Shaping an antibody interface for an SCP2 domain-containing protein

The starting design is an antibody Fv whose loops rest on a largely helical, methionine-rich patch of an SCP2 domain-containing protein from Pseudomonadota.

Target: MTKQELVAKMQENQAWLPGKTVKLDFGGDEGAVLLDGKNNQVSESGDGAADTTIKVSWADWEAMANGQLDGMTAFMTGKLKVEGDMSNAMQLQGVLAKLR

Starting design: VH: QVQLQQSGPRLVRPSQTLSLTCAISGDSITAKYLIWSWIRQSPSRGLEWLGRTFYLEGWYNDYAVSVKSRITVNPDTSRNQFTLQLNSVTPEDTALYYCARAQYKWFKILFVYWGQGTLVTVSS VL: QSALTQPASVSGSPGQSITISCTGTSSDIGSGMLVSWYQQHPDKAPKVLLYDVSKRPSGVSSRFSGSKSGNTASLTISGLQAEDQADYHCSSLDSSSQQVFGGGTKLTVL

Co-folded model of the target and the binder:
Amino acid sequence: MTKQELVAKMQENQAWLPGKTVKLDFGGDEGAVLLDGKNNQVSESGDGAADTTIKVSWADWEAMANGQLDGMTAFMTGKLKVEGDMSNAMQLQGVLAKLR
Amino acid sequence: QVQLQQSGPRLVRPSQTLSLTCAISGDSITAKYLIWSWIRQSPSRGLEWLGRTFYLEGWYNDYAVSVKSRITVNPDTSRNQFTLQLNSVTPEDTALYYCARAQYKWFKILFVYWGQGTLVTVSS
Amino acid sequence: QSALTQPASVSGSPGQSITISCTGTSSDIGSGMLVSWYQQHPDKAPKVLLYDVSKRPSGVSSRFSGSKSGNTASLTISGLQAEDQADYHCSSLDSSSQQVFGGGTKLTVL
Repeated sequence: MTKQELVAKMQENQAWLPGKTVKLDFGGDEGAVLLDGKNNQVSESGDGAADTTIKVSWADWEAMANGQLDGMTAFMTGKLKVEGDMSNAMQLQGVLAKLR
Repeated sequence: QVQLQQSGPRLVRPSQTLSLTCAISGDSITAKYLIWSWIRQSPSRGLEWLGRTFYLEGWYNDYAVSVKSRITVNPDTSRNQFTLQLNSVTPEDTALYYCARAQYKWFKILFVYWGQGTLVTVSS
Repeated sequence: QSALTQPASVSGSPGQSITISCTGTSSDIGSGMLVSWYQQHPDKAPKVLLYDVSKRPSGVSSRFSGSKSGNTASLTISGLQAEDQADYHCSSLDSSSQQVFGGGTKLTVL
């Protein structure tokens, strides 16, 4: 799955938290995706702050999306890092389950 | 009922290795979502997290940046216990050492169960 | 050294309210990381007093309350009692999942 395909799938499934912004930062050349619950859209992210930034490699993200890596495991092993409001990261788990 | 029982020497000389053991009853050291940690306490520094070990399809360890170069936390599944090894100790490592079980749920880590504490003095 | 700053001591009289502050940085409390408070009586291990900033475990009196604003969490004890005389520690994770503690606050009930 490409990042563009991920953005499209997230947009179709309304993969955001109402009134909040969450950035998925994959690092390096893979960049980031913004889940914008204030404007009800998913976009490829540029620079800019979000209420929550989740830093995770594309490979680890794919493992989580496929159910092969548990989110708690990713956080505890340092594969996933959260900046900003932690409650958004916790709530996002239920939203992302809709993508499966 | 969960209990954590500590053992180990109370006096260690400078430059030696501090070794402590925490025996677990009432839980398995491989239980999912449980984290087995070492925390120490001194009057000047308060509580200081040192490191943790936990099992998720294999063993993981995380260590505090301040001691990362000198610390090892080792699980022992056959004895249902875990150990602290802190190398090259100095008098600054004198403290009351606790083992603790952290439980995490919903992205939180709480230390609900603690060992009895072992006061370790580092002195010649 | 602790990454979170607490006053070394506070005091109050029975029946009064007191507040203990816990100040961190943008990488821990200021980033919205959840704050826990531990109560520790002499010669005892710490006990969870508050978690998730303001939630009380079963058995903790409603006299204990917590809040957070910016980089600072606060523990408030109302209706101060002699048994509240103890050390109080705040704690949080940081963005790299390191556990950080405050330096601790000794509460004296006069």

All structures and binding outcomes here are computed, and none comes from an experiment. Residues are numbered sequentially along each chain.

Heavy-chain I35, R52, F54 and I109 surround target M76, while heavy-chain F107 lies against target F75, V82, M86, A89 and M90. Light-chain M33 and S97 meet target M86 and F75, respectively. Each mutant is built on and compared with the template, meaning the best design so far, and its replacements are kept only if it ranks higher.

1. Light-chain S97, in CDR-L3, touches target F75. What does S97W do? Prediction: The mutant ranks lower. The tryptophan cannot be placed reliably, so contacts offer no explanation.

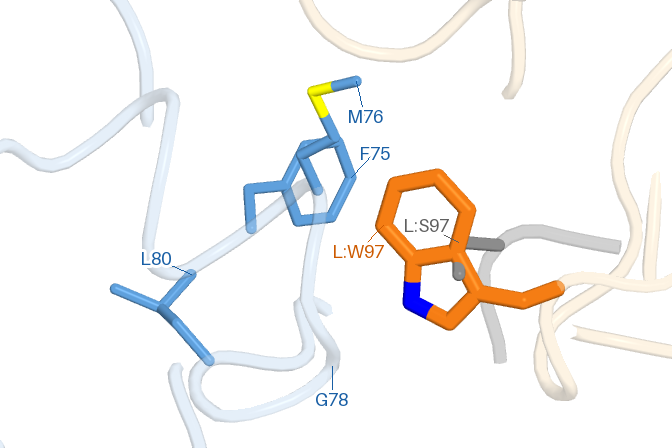
Light-chain S97W, with the old side chain gray, the new one orange, and target residues including F75 and M76 blue. In every panel, a dashed line is a polar contact in that particular model; the text counts only contacts that most of the models share.

2. Light-chain S31, in CDR-L1, grazes target G84 and D85. How does S31D fare? Prediction: Computed binding goes down. The pose is uncertain, leaving repulsion from target D85 only a possibility.

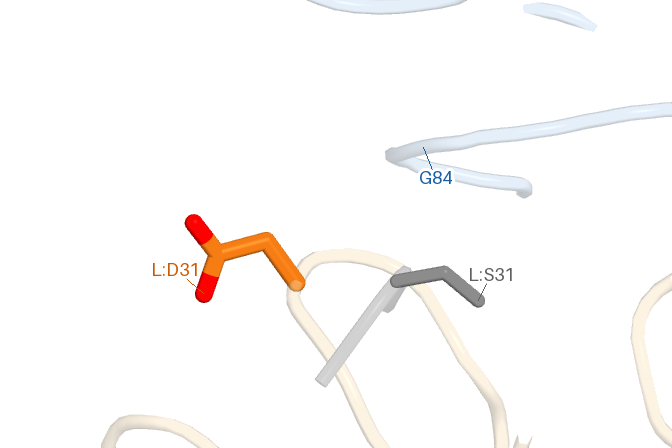
Light-chain S31D with target G84.

3. Heavy-chain W106, in CDR-H3, rests on target M90. What follows from W106D? Prediction: The mutant comes out ahead and becomes the template. The aspartate keeps that contact and hydrogen-bonds to target Q93, while heavy-chain Y33 gains a hydrogen bond to target D70. These polar links may explain the gain.

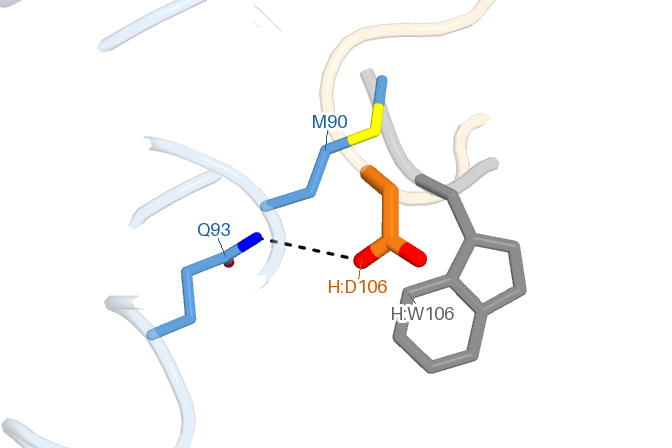
Heavy-chain W106D with target M90 and Q93.

4. Light-chain M33, in CDR-L1, lies against target F75 and M86. Does M33D help or hurt? Prediction: It is expected to give a weaker binder. The pose shifts, and the aspartate sits near target D85. Trading a nonpolar contact for neighboring negative charges is the likely cost.

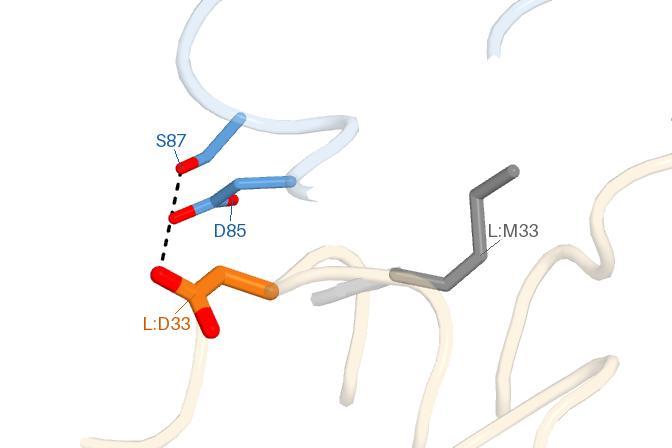
Light-chain M33D with target D85 and S87.

5. Heavy-chain F107, in CDR-H3, contacts target F75, V82, M86, A89, M90 and Q93. What about F107D? Prediction: The mutant comes out behind. In a shifted pose, the aspartate touches target M90 and hydrogen-bonds to Q93, but approaches the like-charged D70. The bond probably cannot repay the lost hydrophobic packing.

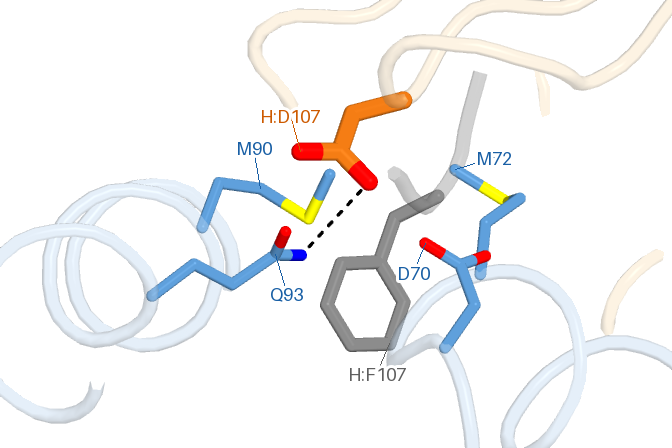
Heavy-chain F107D with target D70, M90 and Q93.

6. Heavy-chain E57, in CDR-H2, touches target L69 and hydrogen-bonds to T73 and the D70 backbone, while heavy-chain F107 occupies the hydrophobic patch. Where does E57V/F107M rank? Prediction: It ranks far lower. Valine makes no lasting contact, and methionine no longer reaches target V82 or Q93. Either replacement, or both, could be responsible.

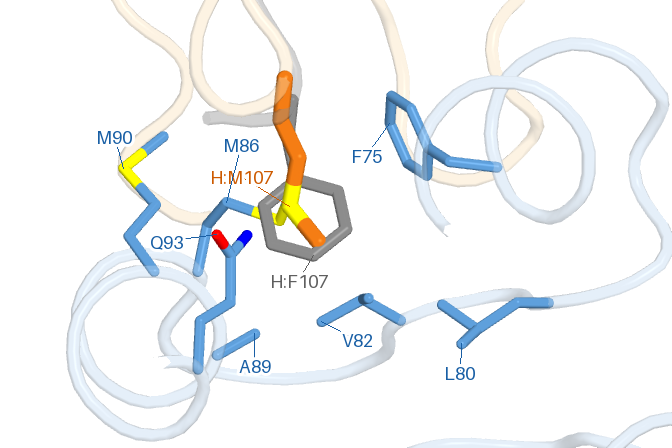
Heavy-chain F107M with target F75, V82, M86 and M90.

7. Heavy-chain F107Y adds a hydroxyl to the ring lying against target F75, M86 and M90. Does that matter? Prediction: Computed binding falls. The tyrosine leaves those partners for target M72, perhaps because a hydroxyl is costly to bury among nonpolar side chains.

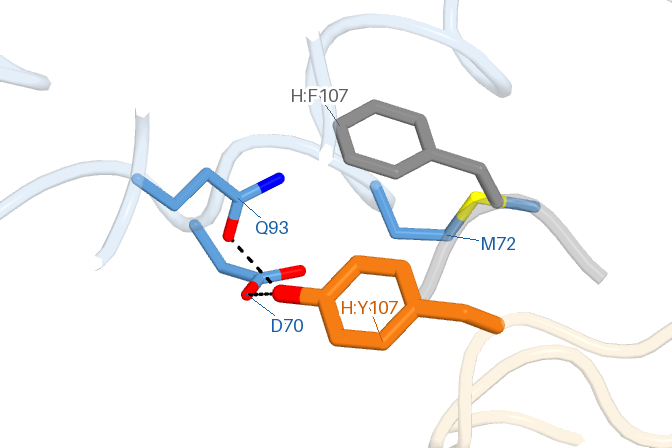
Heavy-chain F107Y with target D70, M72 and Q93.

8. Heavy-chain D106 hydrogen-bonds to target Q93, and its neighbor F107 covers the hydrophobic patch. What comes of D106Y/F107N? Prediction: A much weaker binder is expected. Tyrosine touches target M90 and Q93 without the hydrogen bond, and asparagine retains only M90. Both losses may contribute.

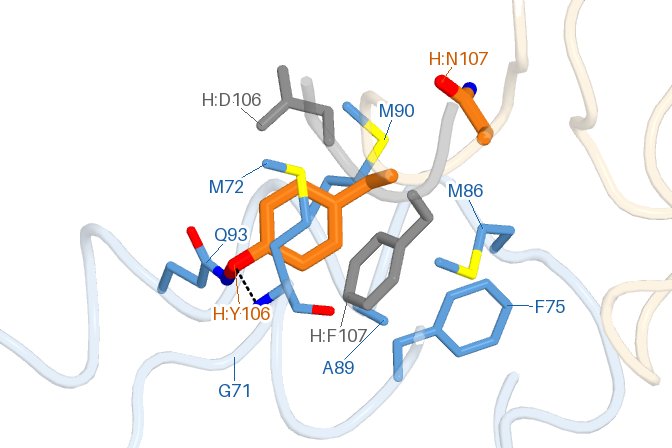
Heavy-chain D106Y/F107N with target F75, M86, M90 and Q93.

9. Heavy-chain E57 hydrogen-bonds to target T73 and the D70 backbone, yet sits near that aspartate's negative charge. How does E57S compare? Prediction: It ranks lower. Serine finds no stable partner, suggesting that the glutamate's contacts outweigh the repulsion.

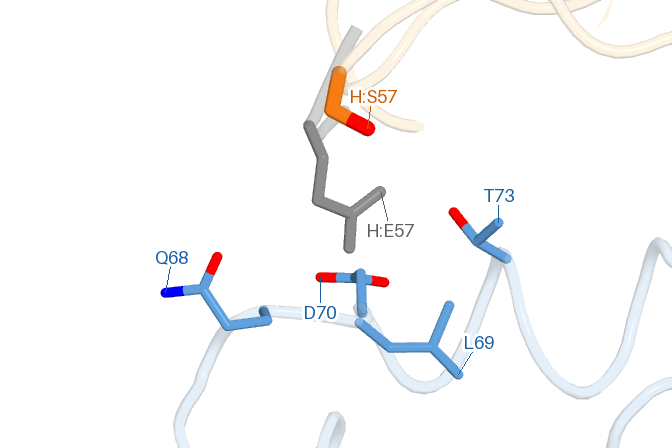
Heavy-chain E57S with target L69, D70 and T73.

10. In the current template, light-chain S97 touches both target F75 and M76. What does S97W do here? Prediction: Computed binding drops sharply. Again no reliable pose emerges, so crowding by the large ring is only a guess.

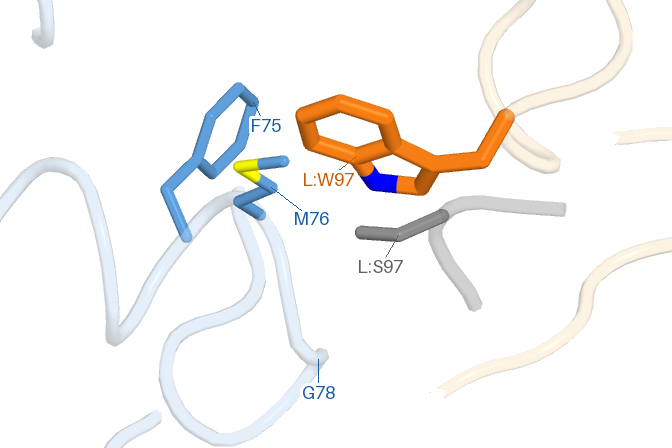
Light-chain S97W with target F75, M76 and G78.

11. Heavy-chain Y33, in CDR-H1, touches target M72 and hydrogen-bonds to D70; light-chain L93, in CDR-L3, brushes target F75. What happens with heavy-chain Y33F/light-chain L93T? Prediction: The pair comes out behind. Phenylalanine keeps only target M72, while threonine settles against F75. The missing hydrogen bond is a plausible cause, though neither replacement is tested alone.

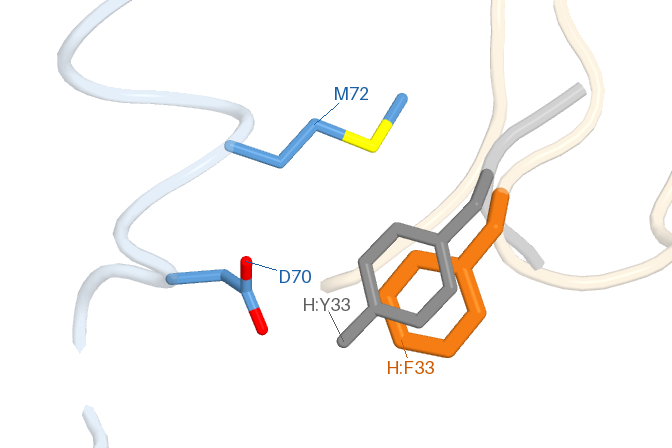
Heavy-chain Y33F with target D70 and M72.

12. In CDR-H2, heavy-chain F54 rests on target M72 and M76, and heavy-chain E57 bonds to target D70 and T73. How does F54Q/E57H fare? Prediction: It is expected to be deleterious. The pose moves, with glutamine only skimming target M76 and T77, and histidine Q68. New contacts elsewhere apparently do not compensate.

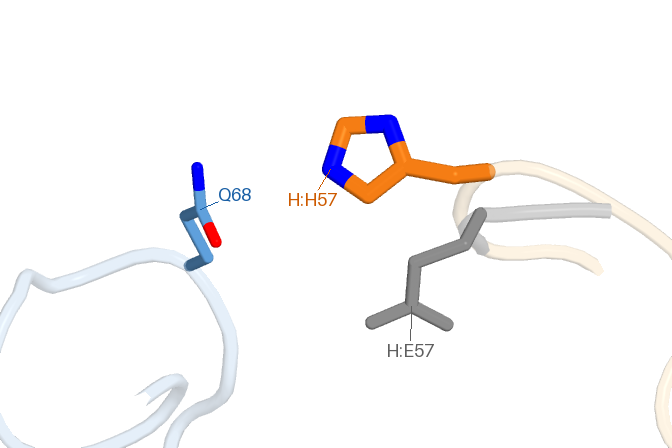
Heavy-chain E57H with target Q68.

13. Heavy-chain E57D keeps the charge but shortens the side chain that reaches target L69, D70 and T73. What is the effect? Prediction: Computed binding goes down. Aspartate merely grazes target Q68, so reach seems to matter here, and charge alone appears insufficient.

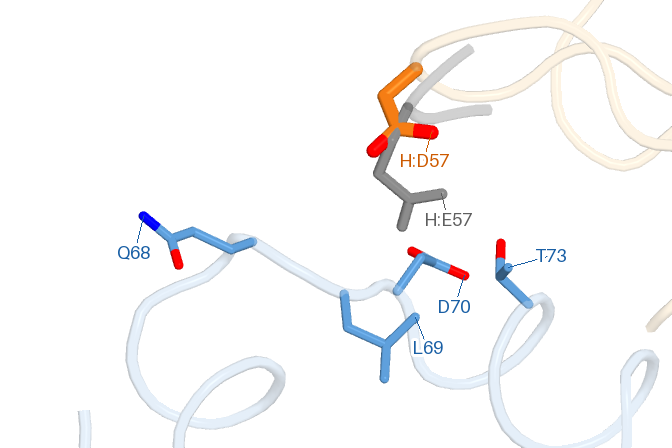
Heavy-chain E57D with target Q68, D70 and T73.

14. Heavy-chain Y104, in CDR-H3, contacts target M72, F75 and M76; light-chain M33 contacts target F75 and M86. What about heavy-chain Y104M/light-chain M33W? Prediction: The mutant ranks higher and becomes the template. Methionine keeps target M72 and M76, while tryptophan adds M90 to the old partners. The pose shifts, bringing heavy-chain F107 onto target G71 and M72 and parting heavy-chain Y33 from target D70 and M72. A better hydrophobic fit is plausible, but the credit belongs to the pair.

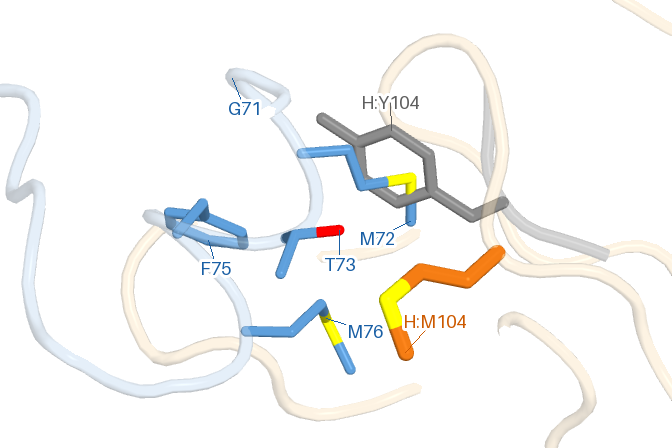
Heavy-chain Y104M with target M72, F75 and M76.

15. Heavy-chain F107 now touches target G71, M72, F75, M86, M90 and Q93. How does F107R compare? Prediction: It comes out far behind. Arginine holds only target M90, probably because its charged tip suits this nonpolar surface poorly.

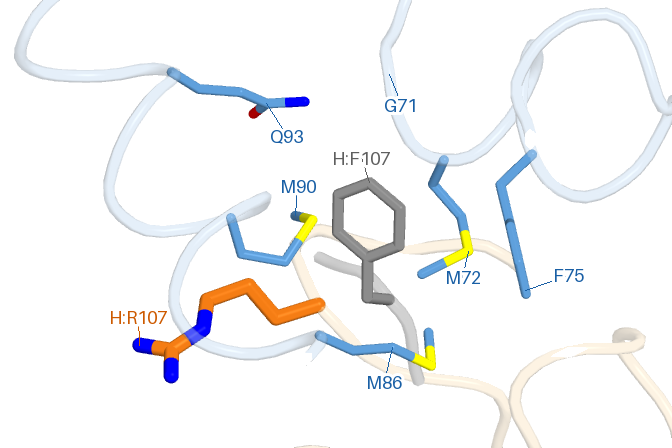
Heavy-chain F107R with target M72, F75, M86 and M90.

16. Light-chain G32, in CDR-L1, lightly contacts target D85, M86, S87 and M90. What does G32E bring? Prediction: It is expected to be strongly deleterious. Glutamate only brushes target G84 and D85. Light-chain S31 loses a backbone hydrogen bond to target M86, and light-chain W33 leaves target M90. Added bulk or charge may keep the loop from lying close.

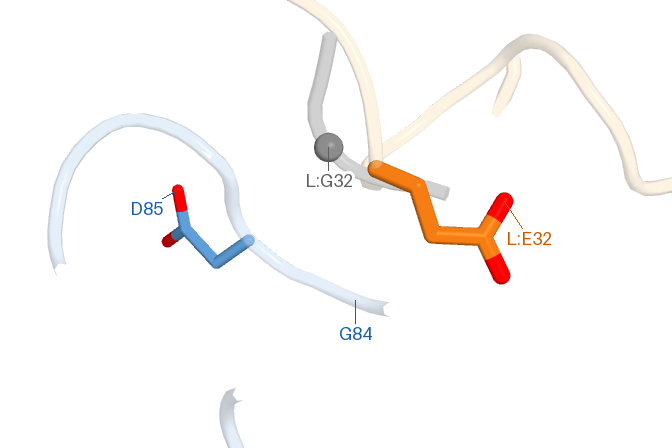
Light-chain G32E with target G84 and D85.

17. Light-chain S31 bonds backbone to backbone with target M86, and light-chain L93 now grazes target M72. Where does S31N/L93N land? Prediction: It ranks far lower. Light-chain N31 touches target G84 instead of making that bond, and light-chain N93 has no steady partner. Heavy-chain R52 and I109 also lose target M76, so the pair may disturb the wider interface.

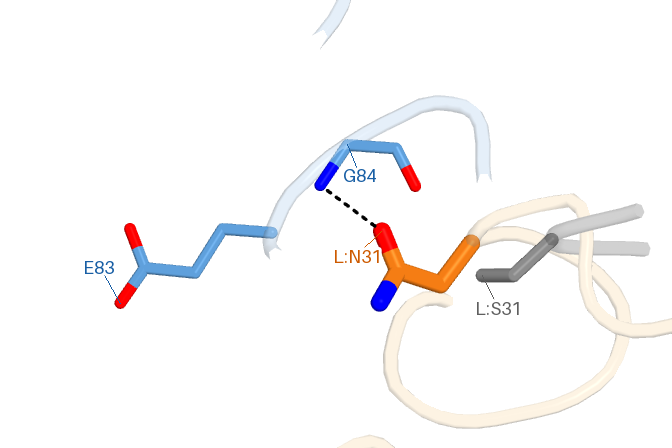
Light-chain S31N with target E83 and G84.

18. Heavy-chain F107W enlarges the ring that meets target G71, M72, F75, M86, M90 and Q93. What results? Prediction: The mutant is expected to be a stronger binder and becomes the template. Tryptophan keeps all those partners except Q93. The contacts alone do not explain the gain, though a broader ring may cover the same patch more fully.

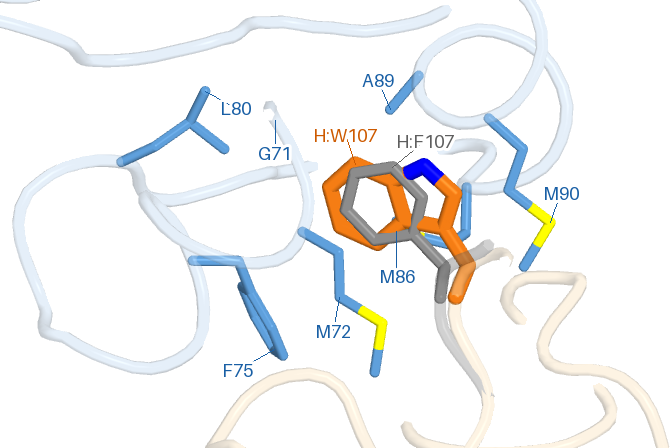
Heavy-chain F107W with target G71, M72, F75, M86 and M90.

The best design overall carries heavy-chain Y104M/W106D/F107W and light-chain M33W. It comes out far ahead of the start in the prediction, with a confidently modelled interface.

Final design: VH: QVQLQQSGPRLVRPSQTLSLTCAISGDSITAKYLIWSWIRQSPSRGLEWLGRTFYLEGWYNDYAVSVKSRITVNPDTSRNQFTLQLNSVTPEDTALYYCARAQMKDWKILFVYWGQGTLVTVSS VL: QSALTQPASVSGSPGQSITISCTGTSSDIGSGWLVSWYQQHPDKAPKVLLYDVSKRPSGVSSRFSGSKSGNTASLTISGLQAEDQADYHCSSLDSSSQQVFGGGTKLTVL

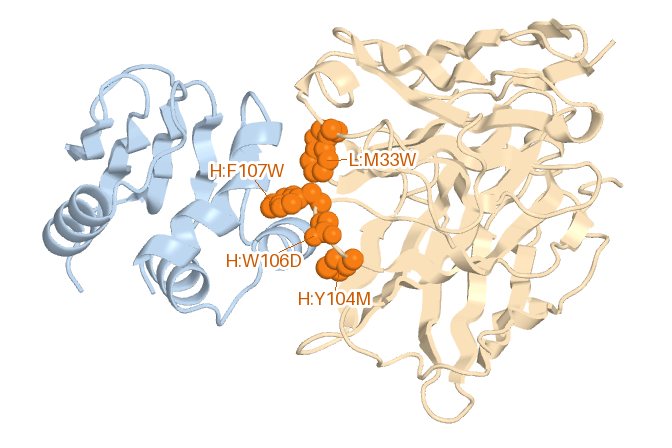
The final complex, with the target pale blue, the binder pale orange, and side chains that differ from the start as orange spheres.

The predictions favor large aromatic side chains over target F75, M86 and M90, supplied by heavy-chain W107 and light-chain W33, although the latter is tested only alongside heavy-chain M104. That methionine joins heavy-chain R52, F54 and I109 in packing around target M76.

Around this core, they favor aspartate over tryptophan at heavy-chain 106 and the reach of glutamate at heavy-chain 57, which forms a salt bridge with target K79 in the final model. They also favor small residues at light-chain S31, G32 and S97, with the first bonding to the backbone of target M86. The replacements to avoid are charged or polar side chains at heavy-chain 107, even tyrosine; shorter ones at heavy-chain 57; acidic ones at light-chain 31 to 33, near target D85; and tryptophan at light-chain 97.